# Designing a minibinder against a CBS domain-containing protein

A surface that mixes nonpolar patches, charged side chains and exposed backbone poses a difficult chemical problem: a binder must cover the nonpolar parts closely while leaving partners, or water, for the polar ones. The site studied here, on a CBS domain-containing protein from Rhodobacterales, was such a surface. All structures and effects on binding came from a predictive model, and none was measured.

Target sequence: MVIRSVAEAIRGQALARAAPGDSLRQACLAMRAADAAAVAVMTGPRLEGILCETDVIRRGICESRGMDVTQVAEVMTRDPRSIGADAGLAEALDVMLKAGIRHLPVLAAGQVAGILSMRDIPAGYRVMVDRFLAARAGPRPLEERARPH

Starting binder, 80 residues: MDKEALSFFQTIYEVKELLKKIKPTPKTKKLLETLEKISDEAIEAAREGSFSEFDISKFGLSPEDLEKIRKEAEELIAKQ

The two are predicted to dock like this:
């Protein structure tokens, strides 16, 4: 089967999740348990935010915040951009590139169904897109191209 | 960012992956080679700043042909 939709790309995924009052350490453990680079921050079924590994580094560690005492809500991205499970991968990639993000919460029928990572997009498709974008950009210093989420 | 380019490359990717899953014939091998050429030339058109003018008709294909190939390949895979 050729993957065409967000739903197909995240099929079988274990959802990494945390509560807003969880510690940064608890969120990182949830990421590790799900083999994920981000957690959906939820109150019950409600999506409150997203916390990525880069957020933990930049907003936690770099700010000298204690991993056991800092709450996820203090460093998470609130009201995150999301995408519907029925959306196509081209639409999802467009959203990620325009917003400069690598992770999108996925909604199905108003509920969090997963998190789409850039790496969940088929590698062959991503390689073609990377080559296209590099060709348009021309030679530039690396720090001017893109930043991780 | 370039939604048209992203959709174009997704279509090319999808058709190539479907053709790889059906029984190889000289016709499907030739078609895969053509799709690789299309991909390479589309990337070169981007490098030259001319992707918006890129047209696959010079390879003997139309967007409608790609959709027909996709559907036929899906049907063949379902029967395998």
């Amino acid at each position: 089967m050729v993957i065409r939709s967000v739903a197909e790309a995240i099929r079988g995924q274990a959802l990494a999740r945390a509560a807003p009052g969880d510690s940064l350490r608890q969120a990182c453990l949830a990421m590790r348990a799900a083999d994920a680079a981000a957690v959906a921050v939820m109150t019950g079924p409600r999506l409150e935010g997203i916390l990525c590994e880069t957020d933990v580094i930049r907003r936690g560690i770099c700010e000298s915040r204690g991993m056991d005492v800092t709450q996820v809500a203090e460093v998470m991205t609130r009201d995150p951009r999301s995408i519907g499970a029925d959306a196509g991968l081209a639409e999802a990639l467009d959203v990620m590139l325009k917003a400069g993000i690598r992770h999108l919460p996925v909604l199905a029928a108003g509920q969090v169904a997963g998190i789409l990572s850039m790496r969940d997009i088929p590698a062959g498709y991503r390689v073609m897109v990377d080559r296209f974008l590099a060709a348009r950009a021309g030679p530039r210093p690396l720090e001017e191209r893109a930043r991780p989420h | 960012m370039d939604k048209e380019a992203l959709s174009f490359f997704q279509t090319i990717y999808e058709v190539k992956e479907l053709l790889k899953k059906i029984k190889p014939t000289p016709k499907t091998k030739k078609l895969l080679e053509t799709l690789e050429k299309i991909s390479d030339e589309a990337i070169e058109a981007a490098r030259e700043g001319s992707f918006s003018e890129f047209d696959i008709s010079k390879f003997g294909l139309s967007p409608e042909d790609l959709e027909k190939i996709r559907k036929e390949a899906e049907e063949l895979i379902a029967k395998q």

In the starting complex, the binder's first helix lay across the target's helical residues around Ala90 and from Gly124 to Arg136, and reached the opening loop at Val2 and Arg4. The second helix met the target between Arg131 and Arg136, and the third approached Arg4. Each round made one change to the baseline, the best design up to that point.

## Round 1: Lys21Glu

Carrying Lys21Glu, the binder was predicted to bind better than the starting design. Lys21, on the first helix, had only grazed the target's Met1 and Val2, whereas glutamate formed a hydrogen bond with the Met1 backbone. Elsewhere, binder Lys3 reached target Glu91, Ile12 met Met128, and Tyr13 gained a hydrogen bond to the Ile3 backbone. Removing a positive charge near the target's amino terminus may have helped the helix settle. This variant became the baseline.

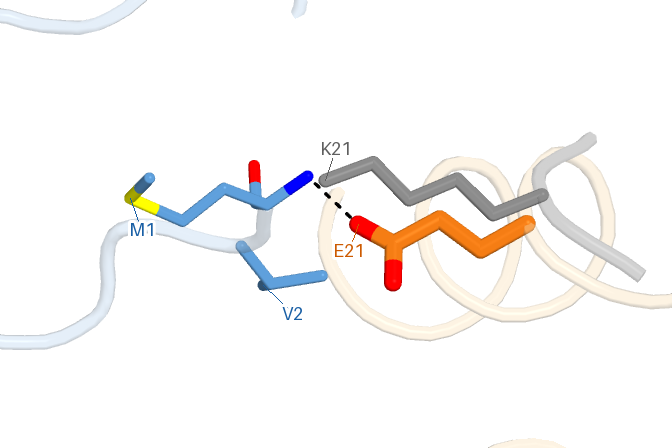
Lys21Glu beside target Met1 and Val2, with the old side chain in gray, the new one in orange and target residues in blue. Each close-up shows one of several predicted models, with close polar atoms joined by dashes; the text follows the consensus of the predictions, so the two can differ.

## Round 2: Ala46Tyr

Predicted engagement of the target by the Ala46Tyr variant waned sharply, and the change was dropped. Ala46, on the second helix, had rested against the target's Phe132 and Arg136. Tyrosine kept these contacts and added Ala135, but binder Leu6 shifted toward Phe132, losing Leu93, Val129 and its backbone hydrogen bond to Tyr125. The bulky ring probably disturbed the seating of the first helix.

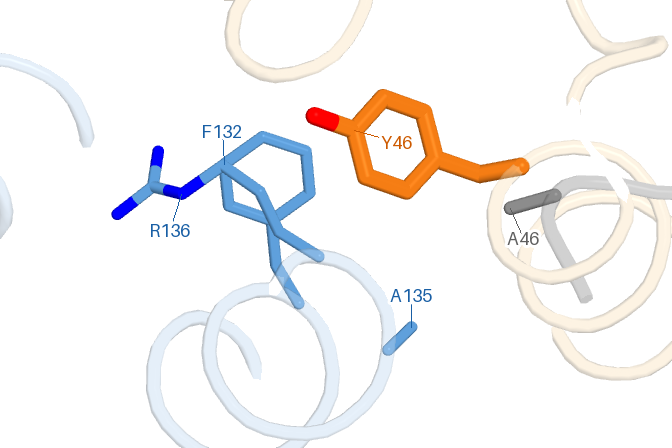
Ala46Tyr near target Phe132, Ala135 and Arg136, with the old binder laid onto the new pose.

## Round 3: Glu21Ser

For Glu21Ser, the computed verdict on binding was neutral, and glutamate stayed. Serine lost the hydrogen bond to the target's Met1 backbone and made no stable contact of its own. That bond therefore seemed dispensable, and the earlier gain may have owed more to the removal of lysine.

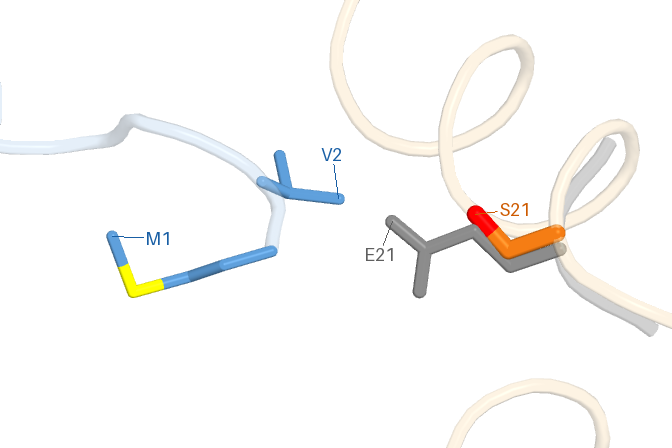
Glu21Ser beside target Met1 and Val2.

## Round 4: Phe9Leu

Per the model, Phe9Leu probably impaired recognition of the target severely. Phe9, on the first helix, had lain against the target's Tyr125, Met128 and Phe132, and leucine reached only the latter two. Binder Leu6 again lost Leu93, Val129 and its hydrogen bond to Tyr125. The broad, flat ring apparently filled this nonpolar surface in a way that leucine could not, so phenylalanine was retained.

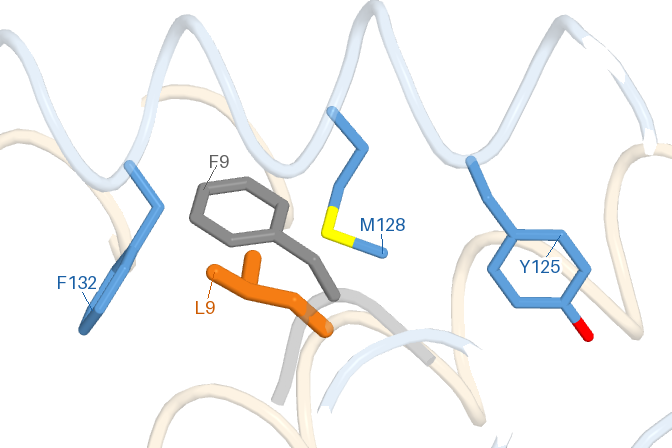
Phe9Leu among target Tyr125, Met128 and Phe132.

## Round 5: Ile43Leu

Relative to the baseline, Ile43Leu seemed in the prediction to disfavor complex formation strongly, and it was discarded. Ile43, on the second helix, had pressed against the target's Arg131 and Phe132. With leucine, the model could not place the binder reliably. Since these isomers differ in where they branch, shape may have mattered here, although no dependable contacts were available to confirm it.

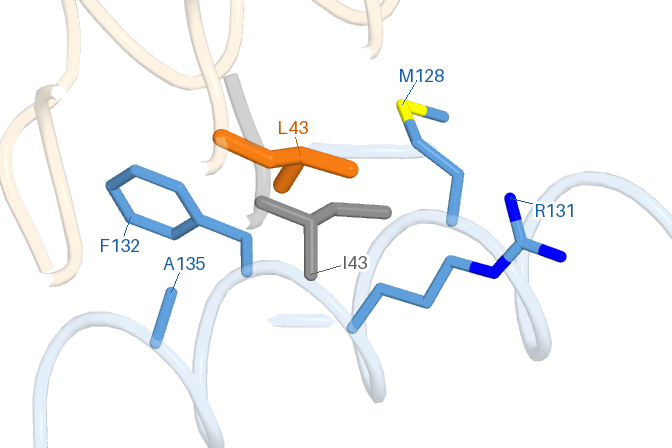
Ile43Leu with target Met128, Arg131, Phe132 and Ala135.

## Round 6: Phe9Tyr

For Phe9Tyr, the predicted binding outlook was strongly negative. The ring's contacts with the target's Tyr125, Met128 and Phe132 gave way to an uncertain pose. Tyrosine adds only a hydroxyl group, which may have lacked room or a hydrogen-bonding partner in these nonpolar surroundings. The baseline stood.

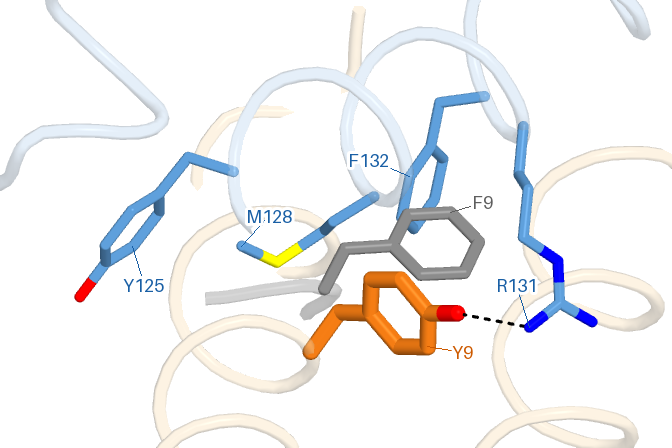
Phe9Tyr with target Tyr125, Met128, Arg131 and Phe132.

## Round 7: Ile12Val

Carrying Ile12Val, the binder was expected to bind about as well as the baseline, which was kept. Ile12, on the first helix, had leaned on the target's Met128, which the shorter valine only brushed. Binder Tyr13 and Lys16 met Met128 instead, perhaps compensating. Tyr13 also lost its hydrogen bond to the target's Ile3 backbone without evident cost.

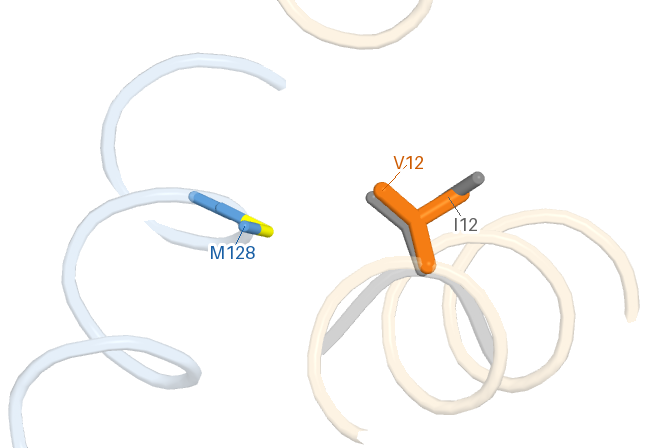
Ile12Val beside target Met128.

## Round 8: Tyr13Asn

Modelled engagement by the Tyr13Asn variant fell steeply, and tyrosine remained. On the first helix, Tyr13 had contacted the target's Val2, Pro122, Gly124 and Tyr125 while hydrogen bonding to the Ile3 backbone. Asparagine yielded no trustworthy pose. Its small amide can form hydrogen bonds, but presumably could not replace a ring spanning the target's opening loop and the neighboring helix.

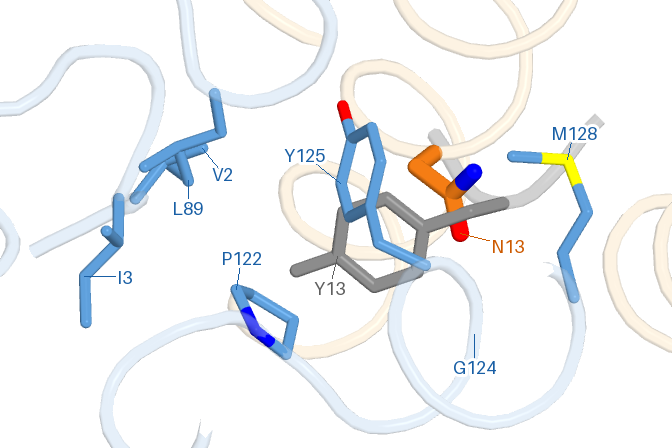
Tyr13Asn with target Val2, Ile3, Pro122, Gly124, Tyr125 and nearby residues.

## Round 9: Lys3Leu

For Lys3Leu, the computed verdict on binding was favorable. Lys3, near the start of the first helix, had lain against the target's Glu91 and Asp94 without forming a salt bridge. Leucine kept Asp94 and exchanged Glu91 for Ala90, while binder Asp2 came close to the like-charged Asp94. Despite the acidic neighbors, nonpolar cover for Ala90 appeared to be worth more than a positive charge. The change joined Glu21 in the new baseline.

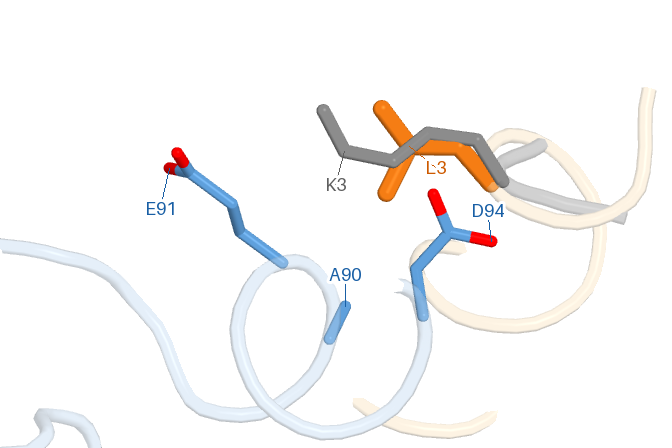
Lys3Leu beside target Ala90, Glu91 and Asp94.

## Round 10: Tyr13Glu

Per the model, Tyr13Glu probably weakened recognition greatly, and it was set aside. No credible pose replaced the one in which tyrosine lay against the target's Val2, Pro122, Gly124 and Tyr125. Glutamate reaches farther than asparagine, but it also lacks a ring, and its charge would probably be costly to bury there.

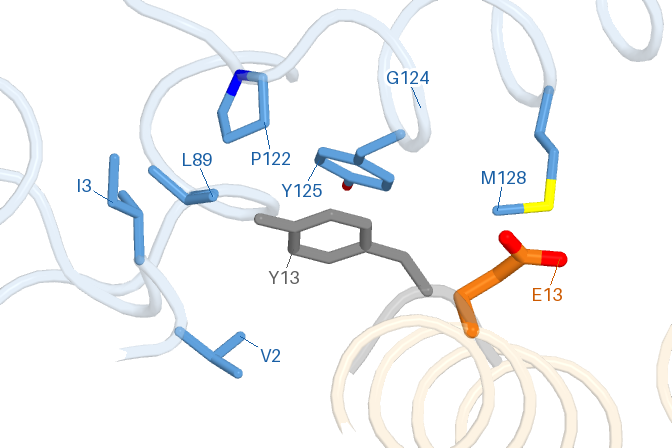
Tyr13Glu near target Val2, Pro122, Gly124 and Tyr125, with the variant laid onto the earlier design's pose.

## Round 11: Leu3Phe

Relative to the baseline, Leu3Phe seemed to leave predicted complex formation essentially unaffected. Phenylalanine retained the target's Ala90 and Asp94 and added Glu91, while binder Asp2 no longer sat close to Asp94. Either nonpolar side chain apparently covered Ala90 adequately, and the extra bulk offered no advantage. Leucine was carried forward.

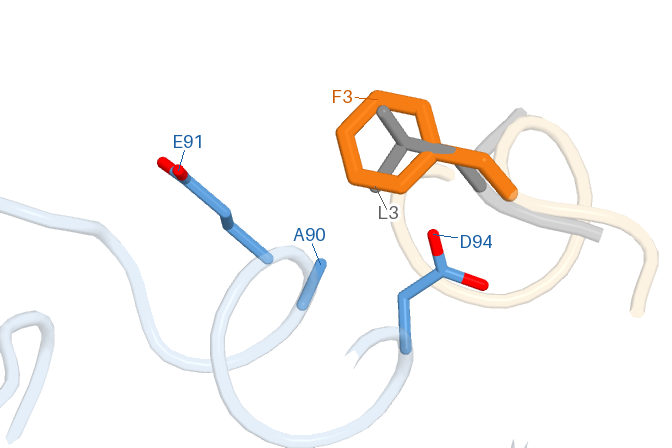
Leu3Phe beside target Ala90, Glu91 and Asp94.

## Round 12: Asp40Glu

For Asp40Glu, the predicted binding outlook was neutral, so aspartate stayed. Both acids formed a salt bridge from the second helix to the target's Arg131. The long, flexible arginine could presumably accommodate the extra methylene group.

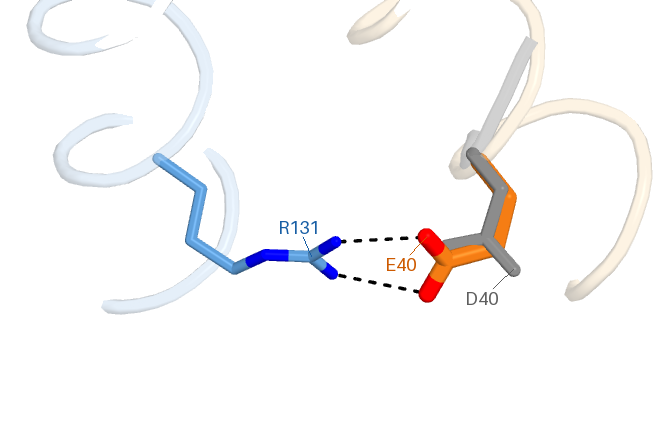
Asp40Glu beside target Arg131.

## Round 13: Tyr13Asp

Carrying Tyr13Asp, the binder was predicted to bind far worse than the baseline, and the change was rejected. The model again found no convincing placement. Short and charged, aspartate was unlikely to reproduce either the ring's packing around the target's Pro122 and Tyr125 or its reach to the Ile3 backbone.

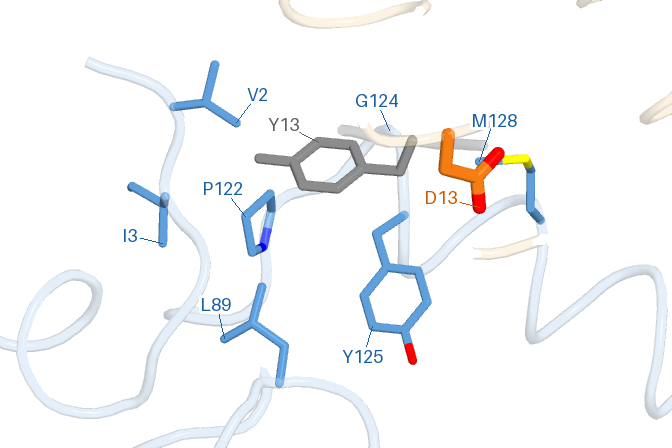
Tyr13Asp near target Ile3, Pro122, Gly124 and Tyr125, with the variant laid onto the earlier design's pose.

## Round 14: Asp2Ile

Computed engagement by the Asp2Ile variant dropped heavily. Asp2, at the start of the first helix, had formed a salt bridge with the target's Arg136, although it also lay near Asp94. The variant adopted a different pose, with isoleucine against the target's Cys28 and Glu53. The salt bridge may have helped to hold the binder at its site, outweighing the nearby repulsion. Aspartate was kept.

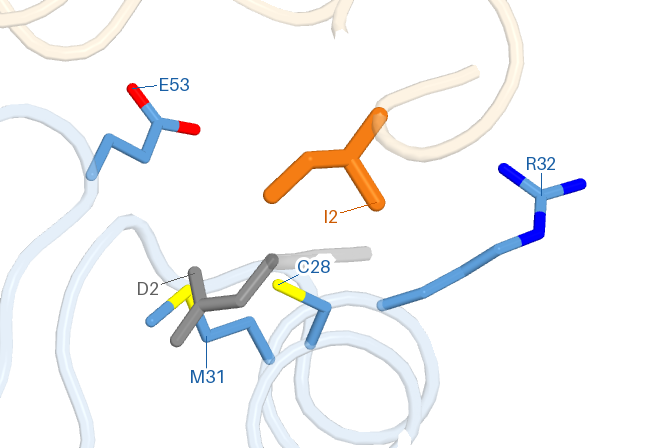
Asp2Ile near target Cys28, Met31, Arg32 and Glu53, with the old binder laid onto the new pose.

## Round 15: Gln10Asp

For Gln10Asp, the modelled verdict on binding was highly unfavorable, and the baseline held. From the first helix, Gln10 had hydrogen bonded to the backbone of the target's Arg4, Leu89 and Ala90 and rested on Leu89 and Tyr125. Aspartate kept only Tyr125. The pose shifted, separating binder Ile12 from target Met128 and Tyr13 from Val2. Being shorter and unable to donate hydrogen bonds, aspartate probably could not satisfy the backbone groups that the amide had linked.

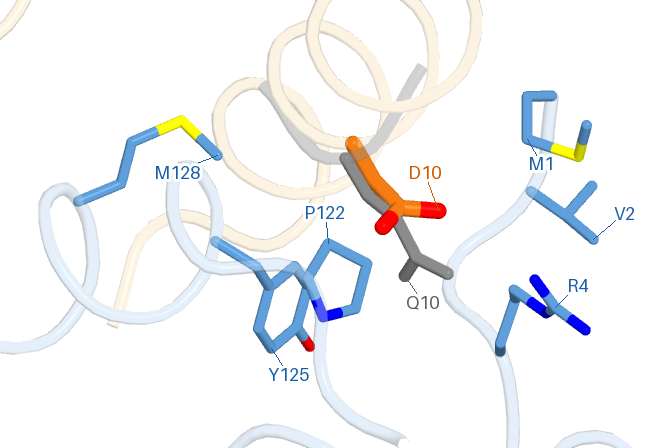
Gln10Asp near target Val2, Arg4, Pro122 and Tyr125, with the old binder laid onto the new pose.

## Round 16: Phe9Ile

Per the model, Phe9Ile probably did great harm to recognition, and it was not adopted. The binder took another pose, in which isoleucine had left the target's Tyr125, Met128 and Phe132 and only skimmed Ile61. Together with the leucine and tyrosine variants, this suggested that the position needed both the shape of a ring and a wholly nonpolar side chain.

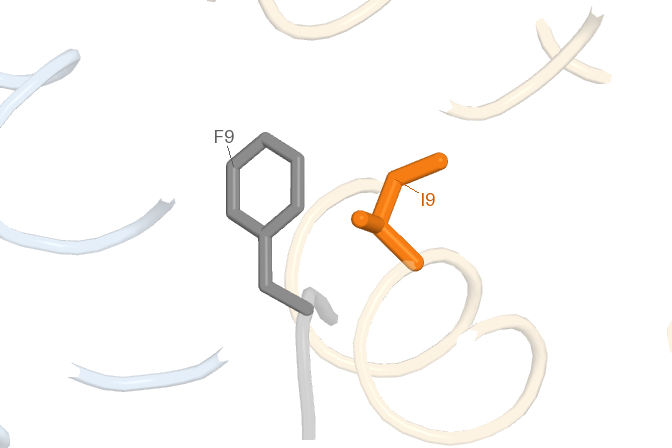
Phe9Ile with the old binder laid onto the new pose, where no target residue was close enough to draw.

## Round 17: Glu14Asn

Relative to the baseline, Glu14Asn appeared to make little difference to predicted complex formation, and glutamate remained. Glu14, on the first helix, had touched the target's Val2 and Arg4, and asparagine kept only Val2. Neighboring contacts rearranged: binder Phe9 lost target Tyr125, while Tyr13 and Lys16 replaced Ile12 against Met128. Glutamate had formed no salt bridge with Arg4, which may explain why its charge was expendable.

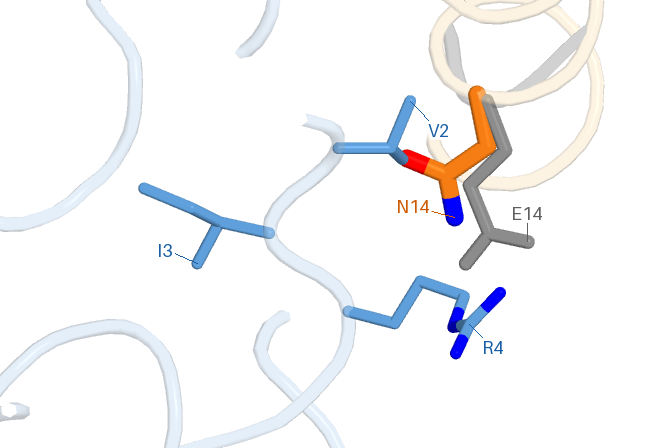
Glu14Asn beside target Val2, Ile3 and Arg4.

## Round 18: Tyr13Asn

For Tyr13Asn, now tested on the baseline containing Leu3, the predicted binding outlook was again strongly negative. The binder moved to a different pose, where asparagine touched the target's Ile61 and hydrogen bonded to its backbone, away from Pro122 and Tyr125. Leu3 evidently could not make up for the missing ring, and tyrosine was retained.

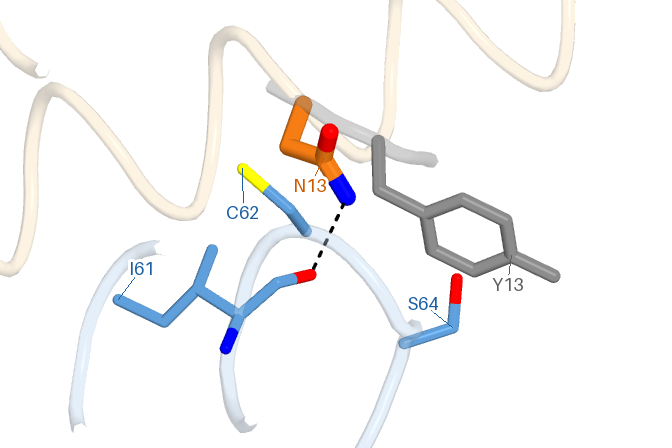
Tyr13Asn near target Ile61, Cys62 and Ser64, with the old binder laid onto the new pose.

## The resulting design

The best design combined Lys21Glu and Lys3Leu. It was predicted to bind far better than the starting design, and its interface was modelled with confidence.

Final sequence: MDLEALSFFQTIYEVKELLKEIKPTPKTKKLLETLEKISDEAIEAAREGSFSEFDISKFGLSPEDLEKIRKEAEELIAKQ

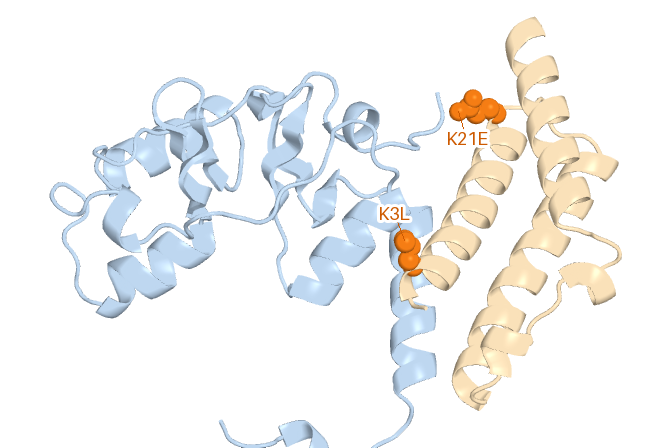
The final complex, with the target in pale blue, the binder in pale orange and the side chains that differ from the start as orange spheres.

## What the predictions favor

The predictions favored a closely fitted first helix, with phenylalanine at binder position 9 against the target's Met128 and Phe132, glutamine at 10 to meet the backbone at Arg4, Leu89 and Ala90, and tyrosine at 13 beside Pro122 and Tyr125. Leu6 was never varied, but its displacement accompanied large predicted losses. Aspartate at 2, paired with target Arg136, was preferred to isoleucine. On the second helix, the model favored isoleucine at 43 and a small alanine at 46, both against target Phe132.

The margins allowed more freedom. Binder position 3 suited leucine or phenylalanine over target Ala90, position 21 glutamate or serine, and position 40 either acid opposite target Arg131, while 12 and 14 tolerated the shorter residues tried. The predictions argued against lysine at 3 or 21, aliphatic side chains or an added hydroxyl at 9, aspartate at 10, smaller polar or acidic residues at 13, leucine at 43 and a bulky ring at 46.